The target is the bacterial large ribosomal subunit protein uL23: MEARDVILRPVVTESSMADIDDKRYTFDVDTRATKTQIKSAIEEIFDVKVIKLNVMNVKGHLKRQGRYSGYTKKRRKAIVTLSADSKEIKLFNEE

The starting binder is an antibody Fv: VH: EVKLEESGGGLVQPGGSMKLSCVASGFTFSFLYMNWVRQSPEKGLEWVAEIATKARKYGTHYAESVKGRFTISRDDSKSSVYLQMNNLRPEDTGIYYCTREYFNESDYWGQGTLVTVSA VL: DIVLTQSPASLAVSLGQRATISCRASESLSESYYIYLNWFQQKPGQPPKLLIYSVDDLESGVPARFSGSGSGTDFSLNIHPMEEDDIAMYFCQQRSGNIYTFGGGTKLEIK

This is the structural model for those sequences.
């Protein structure tokens, strides 16, 4: 599984963006990805050093929107913490 | 802002060769896969080639219709991707777009450069 | 390679009504949990613009009147309410492994 298939998208919320000051970054990842695969993919894609990795699975649940309903997607999220000496990950179109 | 500028298109005879260039700015070019996609009235949009990053040893993949004739390459120091096209055929005629893959999406396309293969 | 078949090839919709564009894949795209199925809009003289990624996620800056749905082999793009700014060609795209394919396109017009 290539790194681009492991790391699906950055999670960009007020909470996750606040964590960037502590060199913590949150990503949606493939639901089958192991911790080892996630660490290696982040380090490969961004040329950074990951010192801590937490993963969590978020179950899909029924969501109602007016007269319609559907399930939210299953998610696997990874919170990576970079070493103090590591480059920052640029999540937006910045140089 | 993200910017992709293609160049190098023009008129070429069947069997000829041409090299396209694309210069990128406004993002960390070396971290992203780059692609060429072409468009013609007859075939619509058609993916042509992809090139991976340094970490993936600049691996390349090609559409079957261009394999053996086209070569994608990149120069990270110039933020540029290239397409060398050899043994061109009339069916290679089209607008050639440079695209980037940002988190599994072709989210930015250049304006394109026209390639016309005609006798 | 996975073939994407769009229908209809051309569609005329009255202002304020719903436009629905279909994309059918020759093989199920639901084998992986993340489905690389995207939708693009292309106006005359412009490059394609990403509207929807991963079946149903809106790209930043895309109006909420655009929505995507589908699974397996059958996917749809919906536009409701239809506006003049939505006159364009629409393409679906998928990636399987390292190979990308596009649908044939759908021309959307005002009735």
């Amino acid at each position: 599984m290539e790194a681009r298939d492991v790391i699906l998208r950055p999670v960009v919320t007020e909470s996750s963006m606040a964590d960037i000051d502590d060199k913590r970054y949150t990503f949606d990842v493939d639901t089958r990805a192991t911790k080892t695969q996630i660490k290696s993919a982040i380090e490969e894609i961004f040329d950074v050093k990951v010192i801590k990795l937490n993963v969590m699975n978020v179950k899909g649940h029924l969501k109602r929107q007016g007269r319609y309903s559907g399930y939210t997607k299953k998610r696997r999220k990874a919170i990576v913490t970079l070493s103090a000496d590591s480059k920052e990950i640029k999540l937006f179109n910045e140089e | 802002e993200v910017k992709l500028e293609e160049s190098g298109g023009g008129l070429v005879q069947p069997g000829g060769s041409m090299k396209l260039s694309c210069v990128a700015s406004g993002f960390t070019f070396s971290f992203l896969y780059m692609n060429w996609v072409r468009q013609s009235p007859e075939k619509g949009l058609e993916w042509v080639a992809e090139i991976a990053t340094k970490a993936r040893k600049y691996g390349t993949h090609y559409a079957e219709s261009v394999k053996g004739r086209f070569t994608i390459s990149r120069d990270d120091s110039k933020s540029s991707v290239y397409l060398q096209m050899n043994n061109l055929r009339p069916e290679d005629t089209g607008i050639y777009y440079c695209t980037r893959e940002y988190f599994n999406e072709s989210d930015y396309w250049g304006q394109g450069t026209l390639v016309t293969v005609s006798a | 390679d996975i073939v994407l078949t769009q229908s209809p090839a051309s569609l005329a919709v009255s202002l304020g009504q719903r436009a629905t564009i279909s994309c059918r894949a020759s093989e199920s795209l639901s084998e992986s949990y993340y489905i690389y199925l995207n939708w693009f809009q292309q106006k005359p003289g412009q490059p394609p613009k990403l509207l929807i990624y991963s079946v149903d996620d809106l790209e930043s800056g895309v109006p909420a009147r655009f929505s995507g749905s589908g699974s397996g082999t059958d996917f749809s793009l919906n536009i409701h309410p239809m506006e003049e700014d939505d006159i364009a060609m629409y393409f679906c795209q998928q990636r399987s492994g390292n190979i990308y394919t596009f649908g044939g396109g759908t021309k959307l017009e005002i009735k």

The site includes the target's helical residues R4, D5, E44 and F46, the strand residues L8, R9, P10 and F27, and loops carrying E2, K73, K74 and the C-terminal stretch from K90 to E95. Target residues have no prefix, while H: and L: mark the antibody's heavy and light chains, each numbered sequentially. All structures and binding effects here are model predictions, and experiments might show something different. Each round makes a change to the parent sequence, the best design so far, and is judged against it.

Problem: In round 1, what does L:Y33F do in CDR-L1?

Solution: Predicted binding is about the same, and the parent sequence stays. The tyrosine packs against T31 and K74 and hydrogen-bonds to the K74 backbone. Phenylalanine gives up that bond but keeps the packing and also reaches D30, which suggests that the hydroxyl is dispensable here.

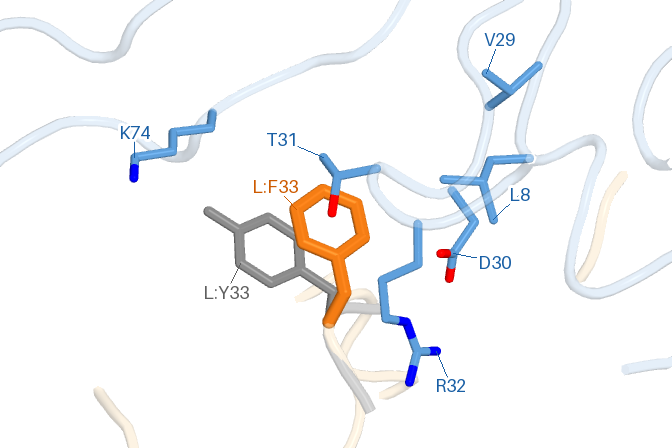
L:Y33F near D30, T31 and K74, with the old side chain in gray, the new one in orange and target residues in blue. Throughout, dashed lines are the polar contacts of just the one model drawn; only those that persist from model to model count as bonds in the text.

Problem: Round 2 tries H:R100L in CDR-H3. How does it fare?

Solution: The change is predicted to diminish binding and is dropped. The arginine hydrogen-bonds to N93, which a leucine side chain cannot do. The variant has no reliable modelled placement, so the missing bond is only a plausible cause.

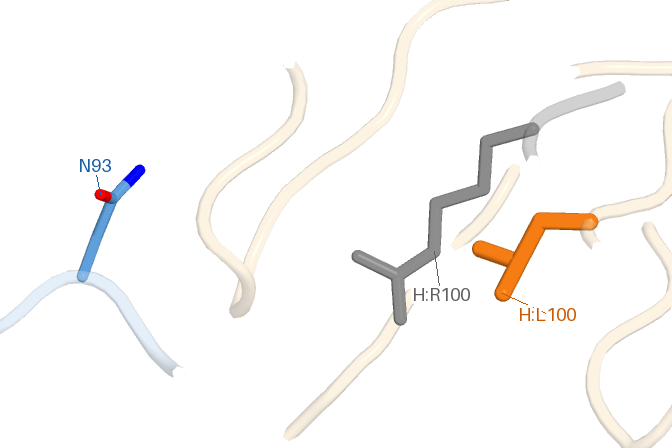
H:R100L beside the target's N93.

Problem: What follows from L:R95S, in CDR-L3, in round 3?

Solution: Predicted binding is much weaker, so the arginine stays. It forms a salt bridge with D5 and packs against R4, despite their like charges. Serine removes that possible repulsion, but probably costs more by losing the reach and charge that suit D5. How this variant would dock is uncertain.

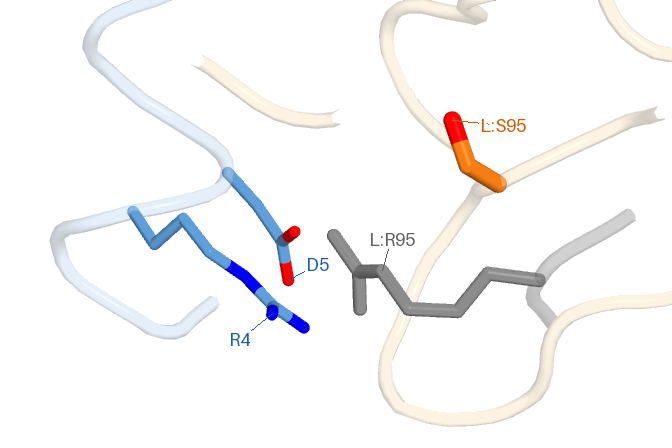
L:R95S with R4 and D5 of the target.

Problem: Round 4 brings L:Y36R to CDR-L1. What is the effect?

Solution: This change is computed to be favorable and enters the parent sequence. The tyrosine's hydrogen bond to D5 becomes a salt bridge, placing another positive charge by the carboxylate that L:R95 already engages. Better charge matching is the likely reason, although the heavy chain also gains contacts with K90, E94 and E95, while L:Y33 stops packing on K74.

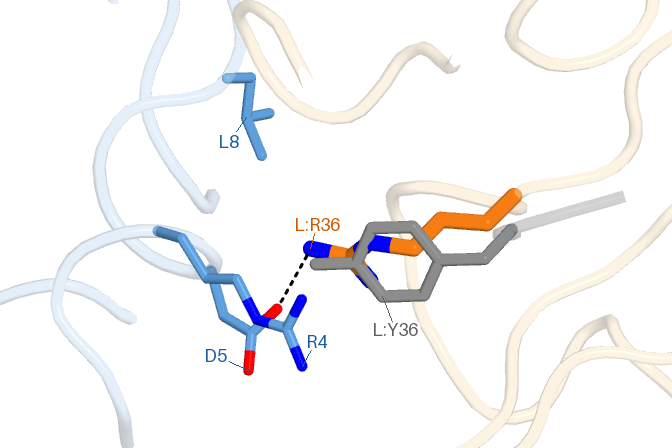
L:Y36R alongside R4, D5 and L8.

Problem: How does CDR-H3 respond to H:E101L in round 5?

Solution: Predicted binding is essentially unchanged, and the change is not kept. The glutamate's salt bridge with R4 gives way to a leucine that only grazes it. Other residues, including H:E50, surround R4 in the parent sequence, which may make this bridge expendable.

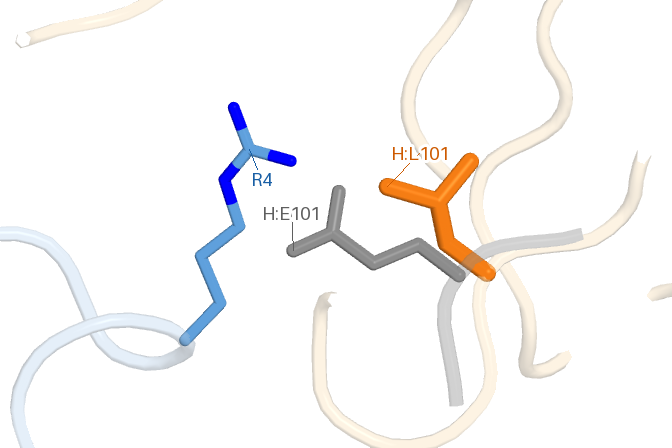
H:E101L next to the target's R4.

Problem: What happens in round 6, with H:Y33Q in CDR-H1?

Solution: The change is computed to be unfavorable and is set aside. The tyrosine hydrogen-bonds to E2 and packs against R4, whereas glutamine only hydrogen-bonds to R4. That new bond apparently cannot replace both the ring's packing and the link to E2.

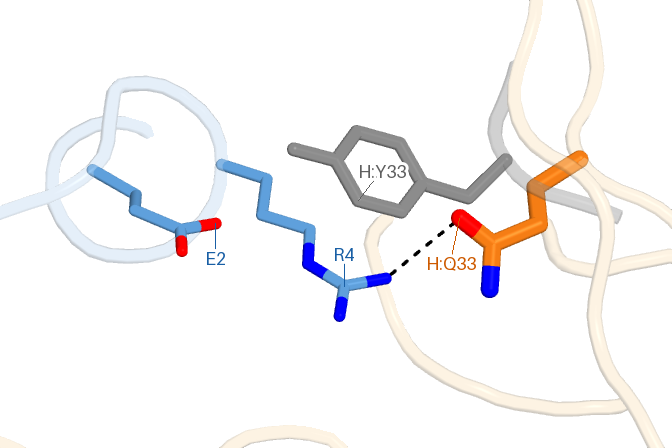
H:Y33Q with target residues E2 and R4.

Problem: Round 7 tests L:R95Q in CDR-L3. What is the result?

Solution: It is predicted to diminish binding sharply, and the parent sequence stands. Glutamine is longer than serine and can donate hydrogen bonds, yet it too leaves the complex without a dependable arrangement. Neither replacement can form a salt bridge with D5, which points to arginine's charge, perhaps together with its packing on R4.

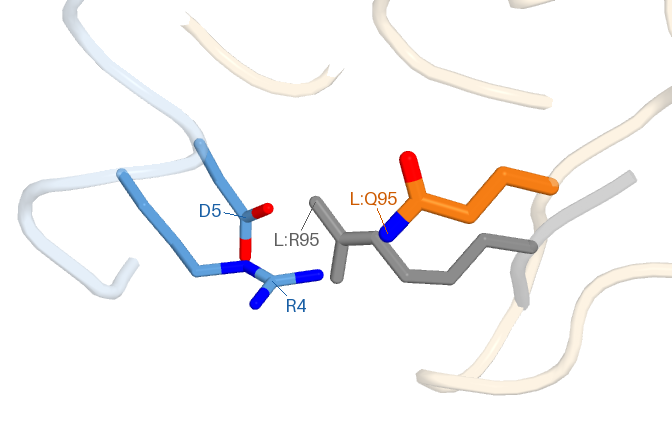
L:R95Q near R4 and D5.

Problem: Where does H:N104E, in CDR-H3, lead in round 8?

Solution: Predicted binding is far weaker, so the asparagine remains. It hydrogen-bonds to the target backbone at R4 and L8. Glutamate is longer and has no side-chain hydrogen to donate, so it probably cannot reproduce that fit, though its own position cannot be modelled with confidence.

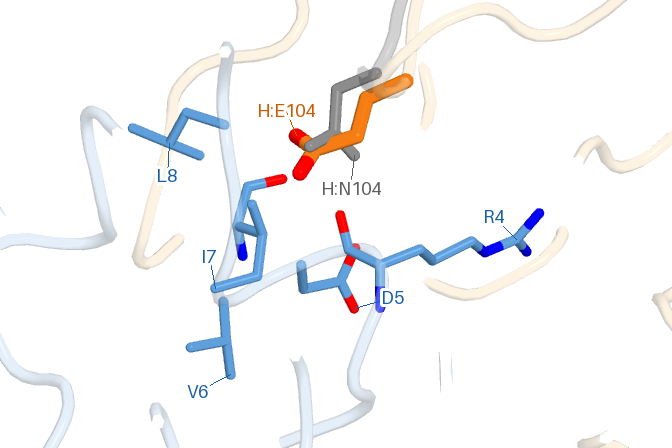
H:N104E beside the target segment from R4 to L8.

Problem: In round 9, what comes of H:G26R in CDR-H1?

Solution: The change is predicted to boost binding and is carried forward. Glycine and arginine make the same backbone-to-backbone hydrogen bond with E95, so the contacts do not explain the gain. A general attraction to the acidic C-terminus is conceivable, but no salt bridge appears.

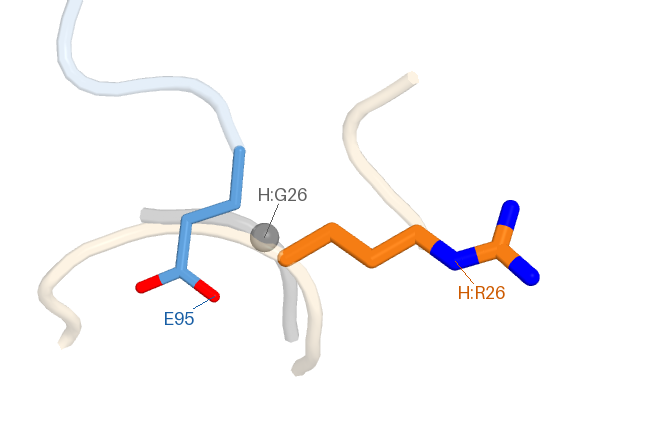
H:G26R next to the target's E95.

Problem: What does round 10 show for H:F103S in CDR-H3?

Solution: This change is computed to be strongly unfavorable and is discarded. The phenylalanine packs among L8, R9, P10, F27 and F46, a largely hydrophobic patch. Small, polar serine would leave that surface unfilled, which may be why no convincing complex emerges.

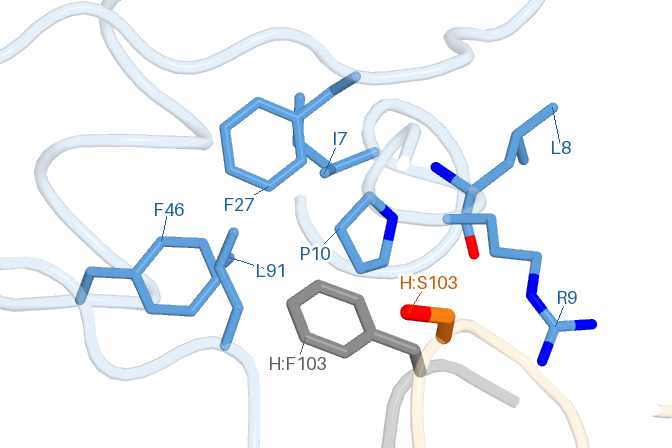
H:F103S among I7, L8, R9, P10, F27, F46 and L91.

Problem: Round 11 makes H:A55G in CDR-H2. How does it compare?

Solution: Predicted binding is weaker, and alanine is retained. Its methyl group packs against E44, which glycine hardly reaches. The binder also shifts, losing the hydrogen bonds from H:Y33 to E2 and from H:R26 to E95. The lost packing or a more flexible loop could be responsible.

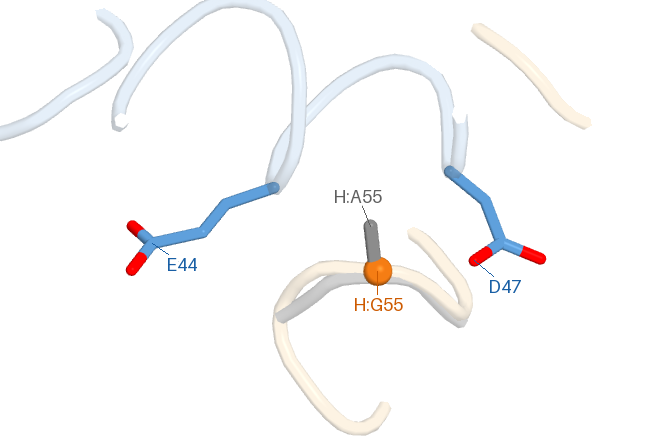
H:A55G near E44 and D47, with the old binder laid onto the new pose.

Problem: What is the effect of H:F27T, in CDR-H1, in round 12?

Solution: Predicted binding is much stronger, and the change joins the parent sequence. Phenylalanine simply packs against N93, while threonine hydrogen-bonds to both its side chain and its backbone. Neighboring H:T28 gains a hydrogen bond to K90, although H:Y102 loses its contacts with L91. A small polar residue seems to suit this polar part of the tail better than a bulky ring.

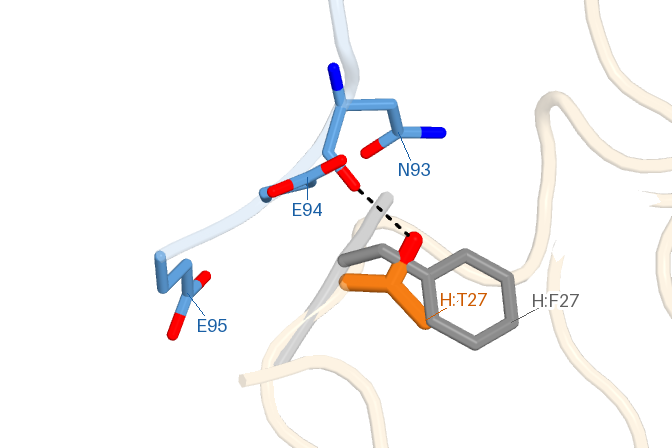
H:F27T alongside N93, E94 and E95.

Problem: How does H:R100Q in CDR-H3 fare in round 13?

Solution: It is predicted to diminish binding greatly and is not adopted. The arginine now hydrogen-bonds to the backbone of F92 and N93, but glutamine makes no lasting contact with the target. H:T27 also loses its bond to the N93 backbone, and H:T28 its bond to K90. Taken with the leucine result, this suggests that holding the tail takes arginine's reach and hydrogen-bond donors.

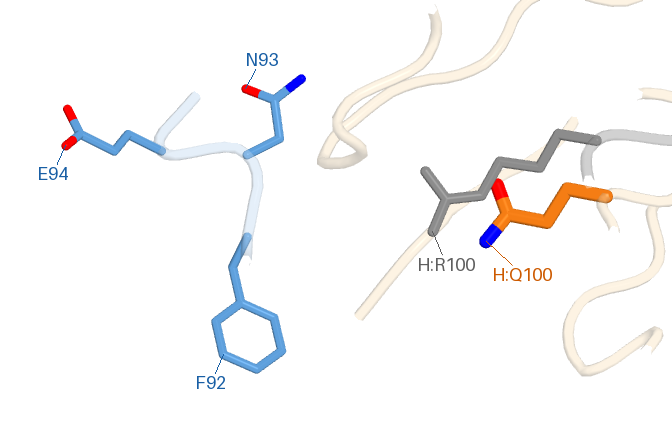
H:R100Q with F92, N93 and E94.

Problem: Round 14 introduces H:E50K in CDR-H2. What happens?

Solution: The change is computed to be unfavorable, so the glutamate stays. Its salt bridge with R4 disappears, and lysine finds no stable partner on the target. H:E101 loses its bridge to R4 as well, consistent with a positive charge disturbing the acidic surroundings of that arginine.

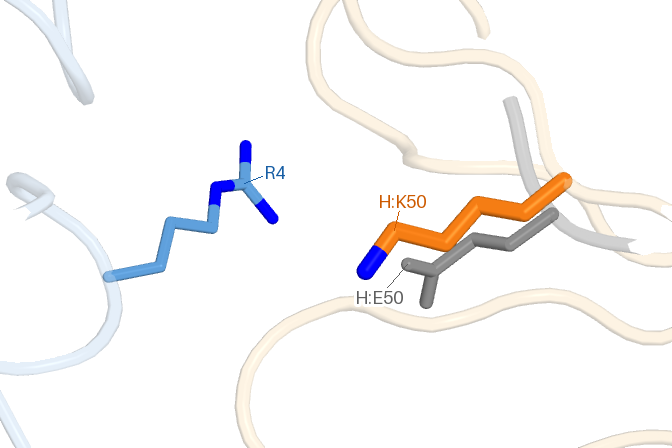
H:E50K beside the target's R4.

Problem: What does L:D56T do in CDR-L2 in round 15?

Solution: Predicted binding is much weaker, and the parent sequence is kept. The aspartate forms a salt bridge with K73, while neutral threonine makes only marginal contact. Heavy-chain contacts with N93, E94 and E95 are lost too, so this charge pair may help position the whole Fv.

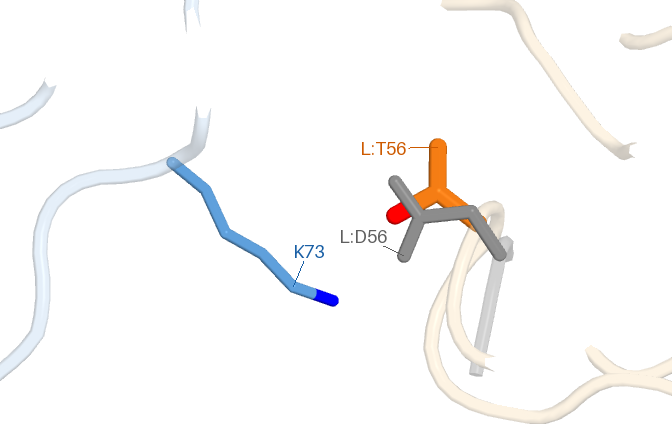
L:D56T next to the target's K73.

Problem: In round 16, how does H:Y102Q in CDR-H3 turn out?

Solution: This change is predicted to diminish binding and is left behind. The tyrosine packs against F46, F92 and N93 and hydrogen-bonds to the K90 backbone. Glutamine merely brushes N93, and several other contacts with the tail vanish. The ring appears useful for spanning the helix and the tail.

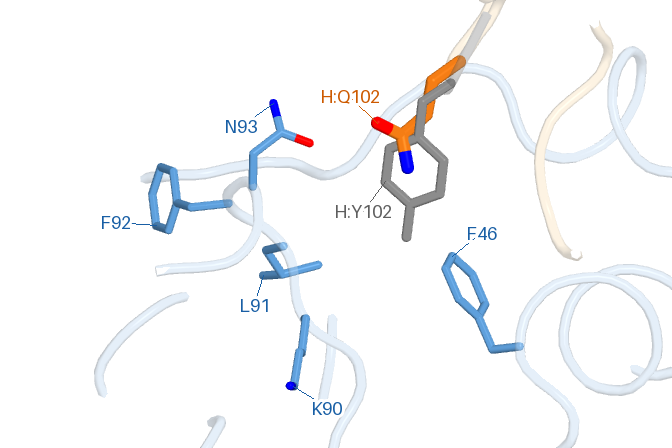
H:Y102Q among F46, K90, L91, F92 and N93.

Problem: Round 17 applies H:R26G, restoring the original CDR-H1 residue. What is the outcome?

Solution: Predicted binding holds about level, and the parent sequence keeps its arginine. The backbone hydrogen bond with E95 survives, and H:E1 also bonds to the E95 backbone. With H:T27 present, the arginine side chain seems to add little, so its advantage in round 9 may depend on its surroundings.

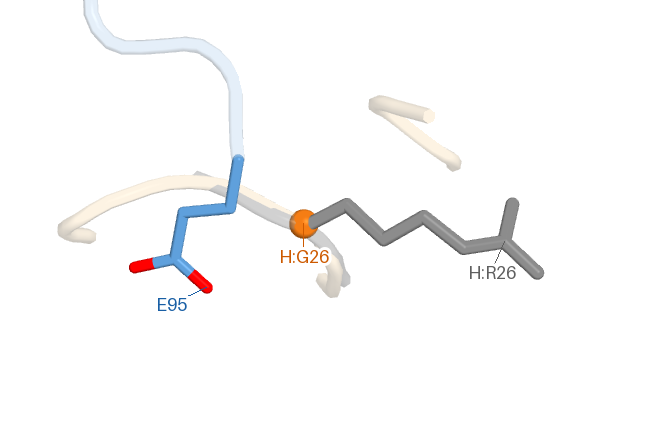
H:R26G near the target's E95.

Problem: What comes of H:Y33F, in CDR-H1, in round 18?

Solution: The change is computed to be highly unfavorable and is not taken up. The tyrosine packs against E2 and R4 and hydrogen-bonds to E2. Phenylalanine lacks only the hydroxyl, yet yields no trustworthy docking. Both it and glutamine forgo the bond to E2, which suggests that this position needs a hydroxyl held at the ring's tip.

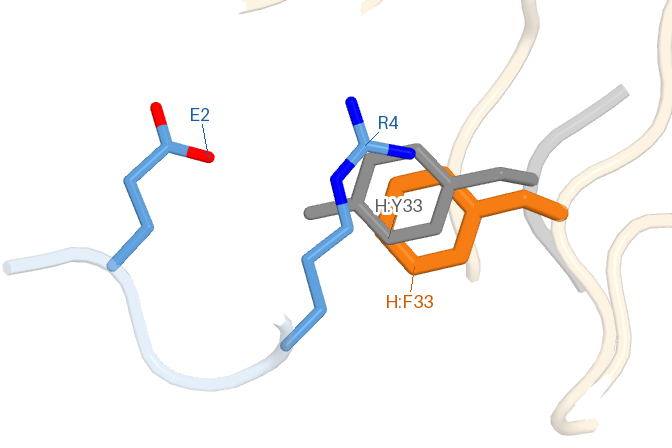
H:Y33F with E2 and R4 of the target.

The best design overall carries L:Y36R + H:G26R + H:F27T. Its predicted binding is far stronger than that of the starting Fv, and its interface is modelled with confidence.

Its sequence is: VH: EVKLEESGGGLVQPGGSMKLSCVASRTTFSFLYMNWVRQSPEKGLEWVAEIATKARKYGTHYAESVKGRFTISRDDSKSSVYLQMNNLRPEDTGIYYCTREYFNESDYWGQGTLVTVSA VL: DIVLTQSPASLAVSLGQRATISCRASESLSESYYIRLNWFQQKPGQPPKLLIYSVDDLESGVPARFSGSGSGTDFSLNIHPMEEDDIAMYFCQQRSGNIYTFGGGTKLEIK

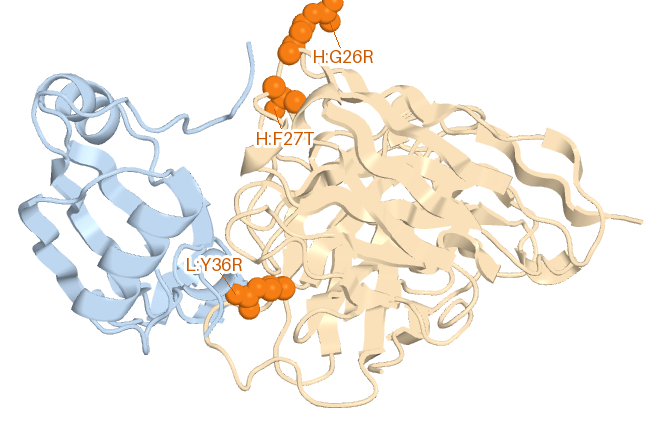
The final complex, with the target in pale blue, the binder in pale orange and the side chains that differ from the start as orange spheres.

For this target, the predictions favor a hydrophobic center surrounded by matched charges and hydrogen bonds. In the center, H:F103 fills the patch around P10, F27 and F46, H:Y102 links F46 to the tail, and H:N104 supplies a short amide for the backbone at R4 and L8. Around it, they favor arginines at L:R36 and L:R95 for D5, acids at H:E50 for R4 and L:D56 for K73, tyrosine at H:Y33 for E2, and the methyl of H:A55 against E44. The C-terminal tail is best met by hydrogen bonds from the small H:T27 and the long H:R100.

The computed results argue against replacing the central aromatics with smaller polar residues, neutralizing L:R95 or L:D56, reversing the charge of H:E50, putting an acid at H:N104, or removing the H:Y33 hydroxyl. There appears to be more freedom in the L:Y33 hydroxyl, the H:E101 charge and the H:R26 side chain, so a contact's presence in a model does not by itself show that the design depends on it.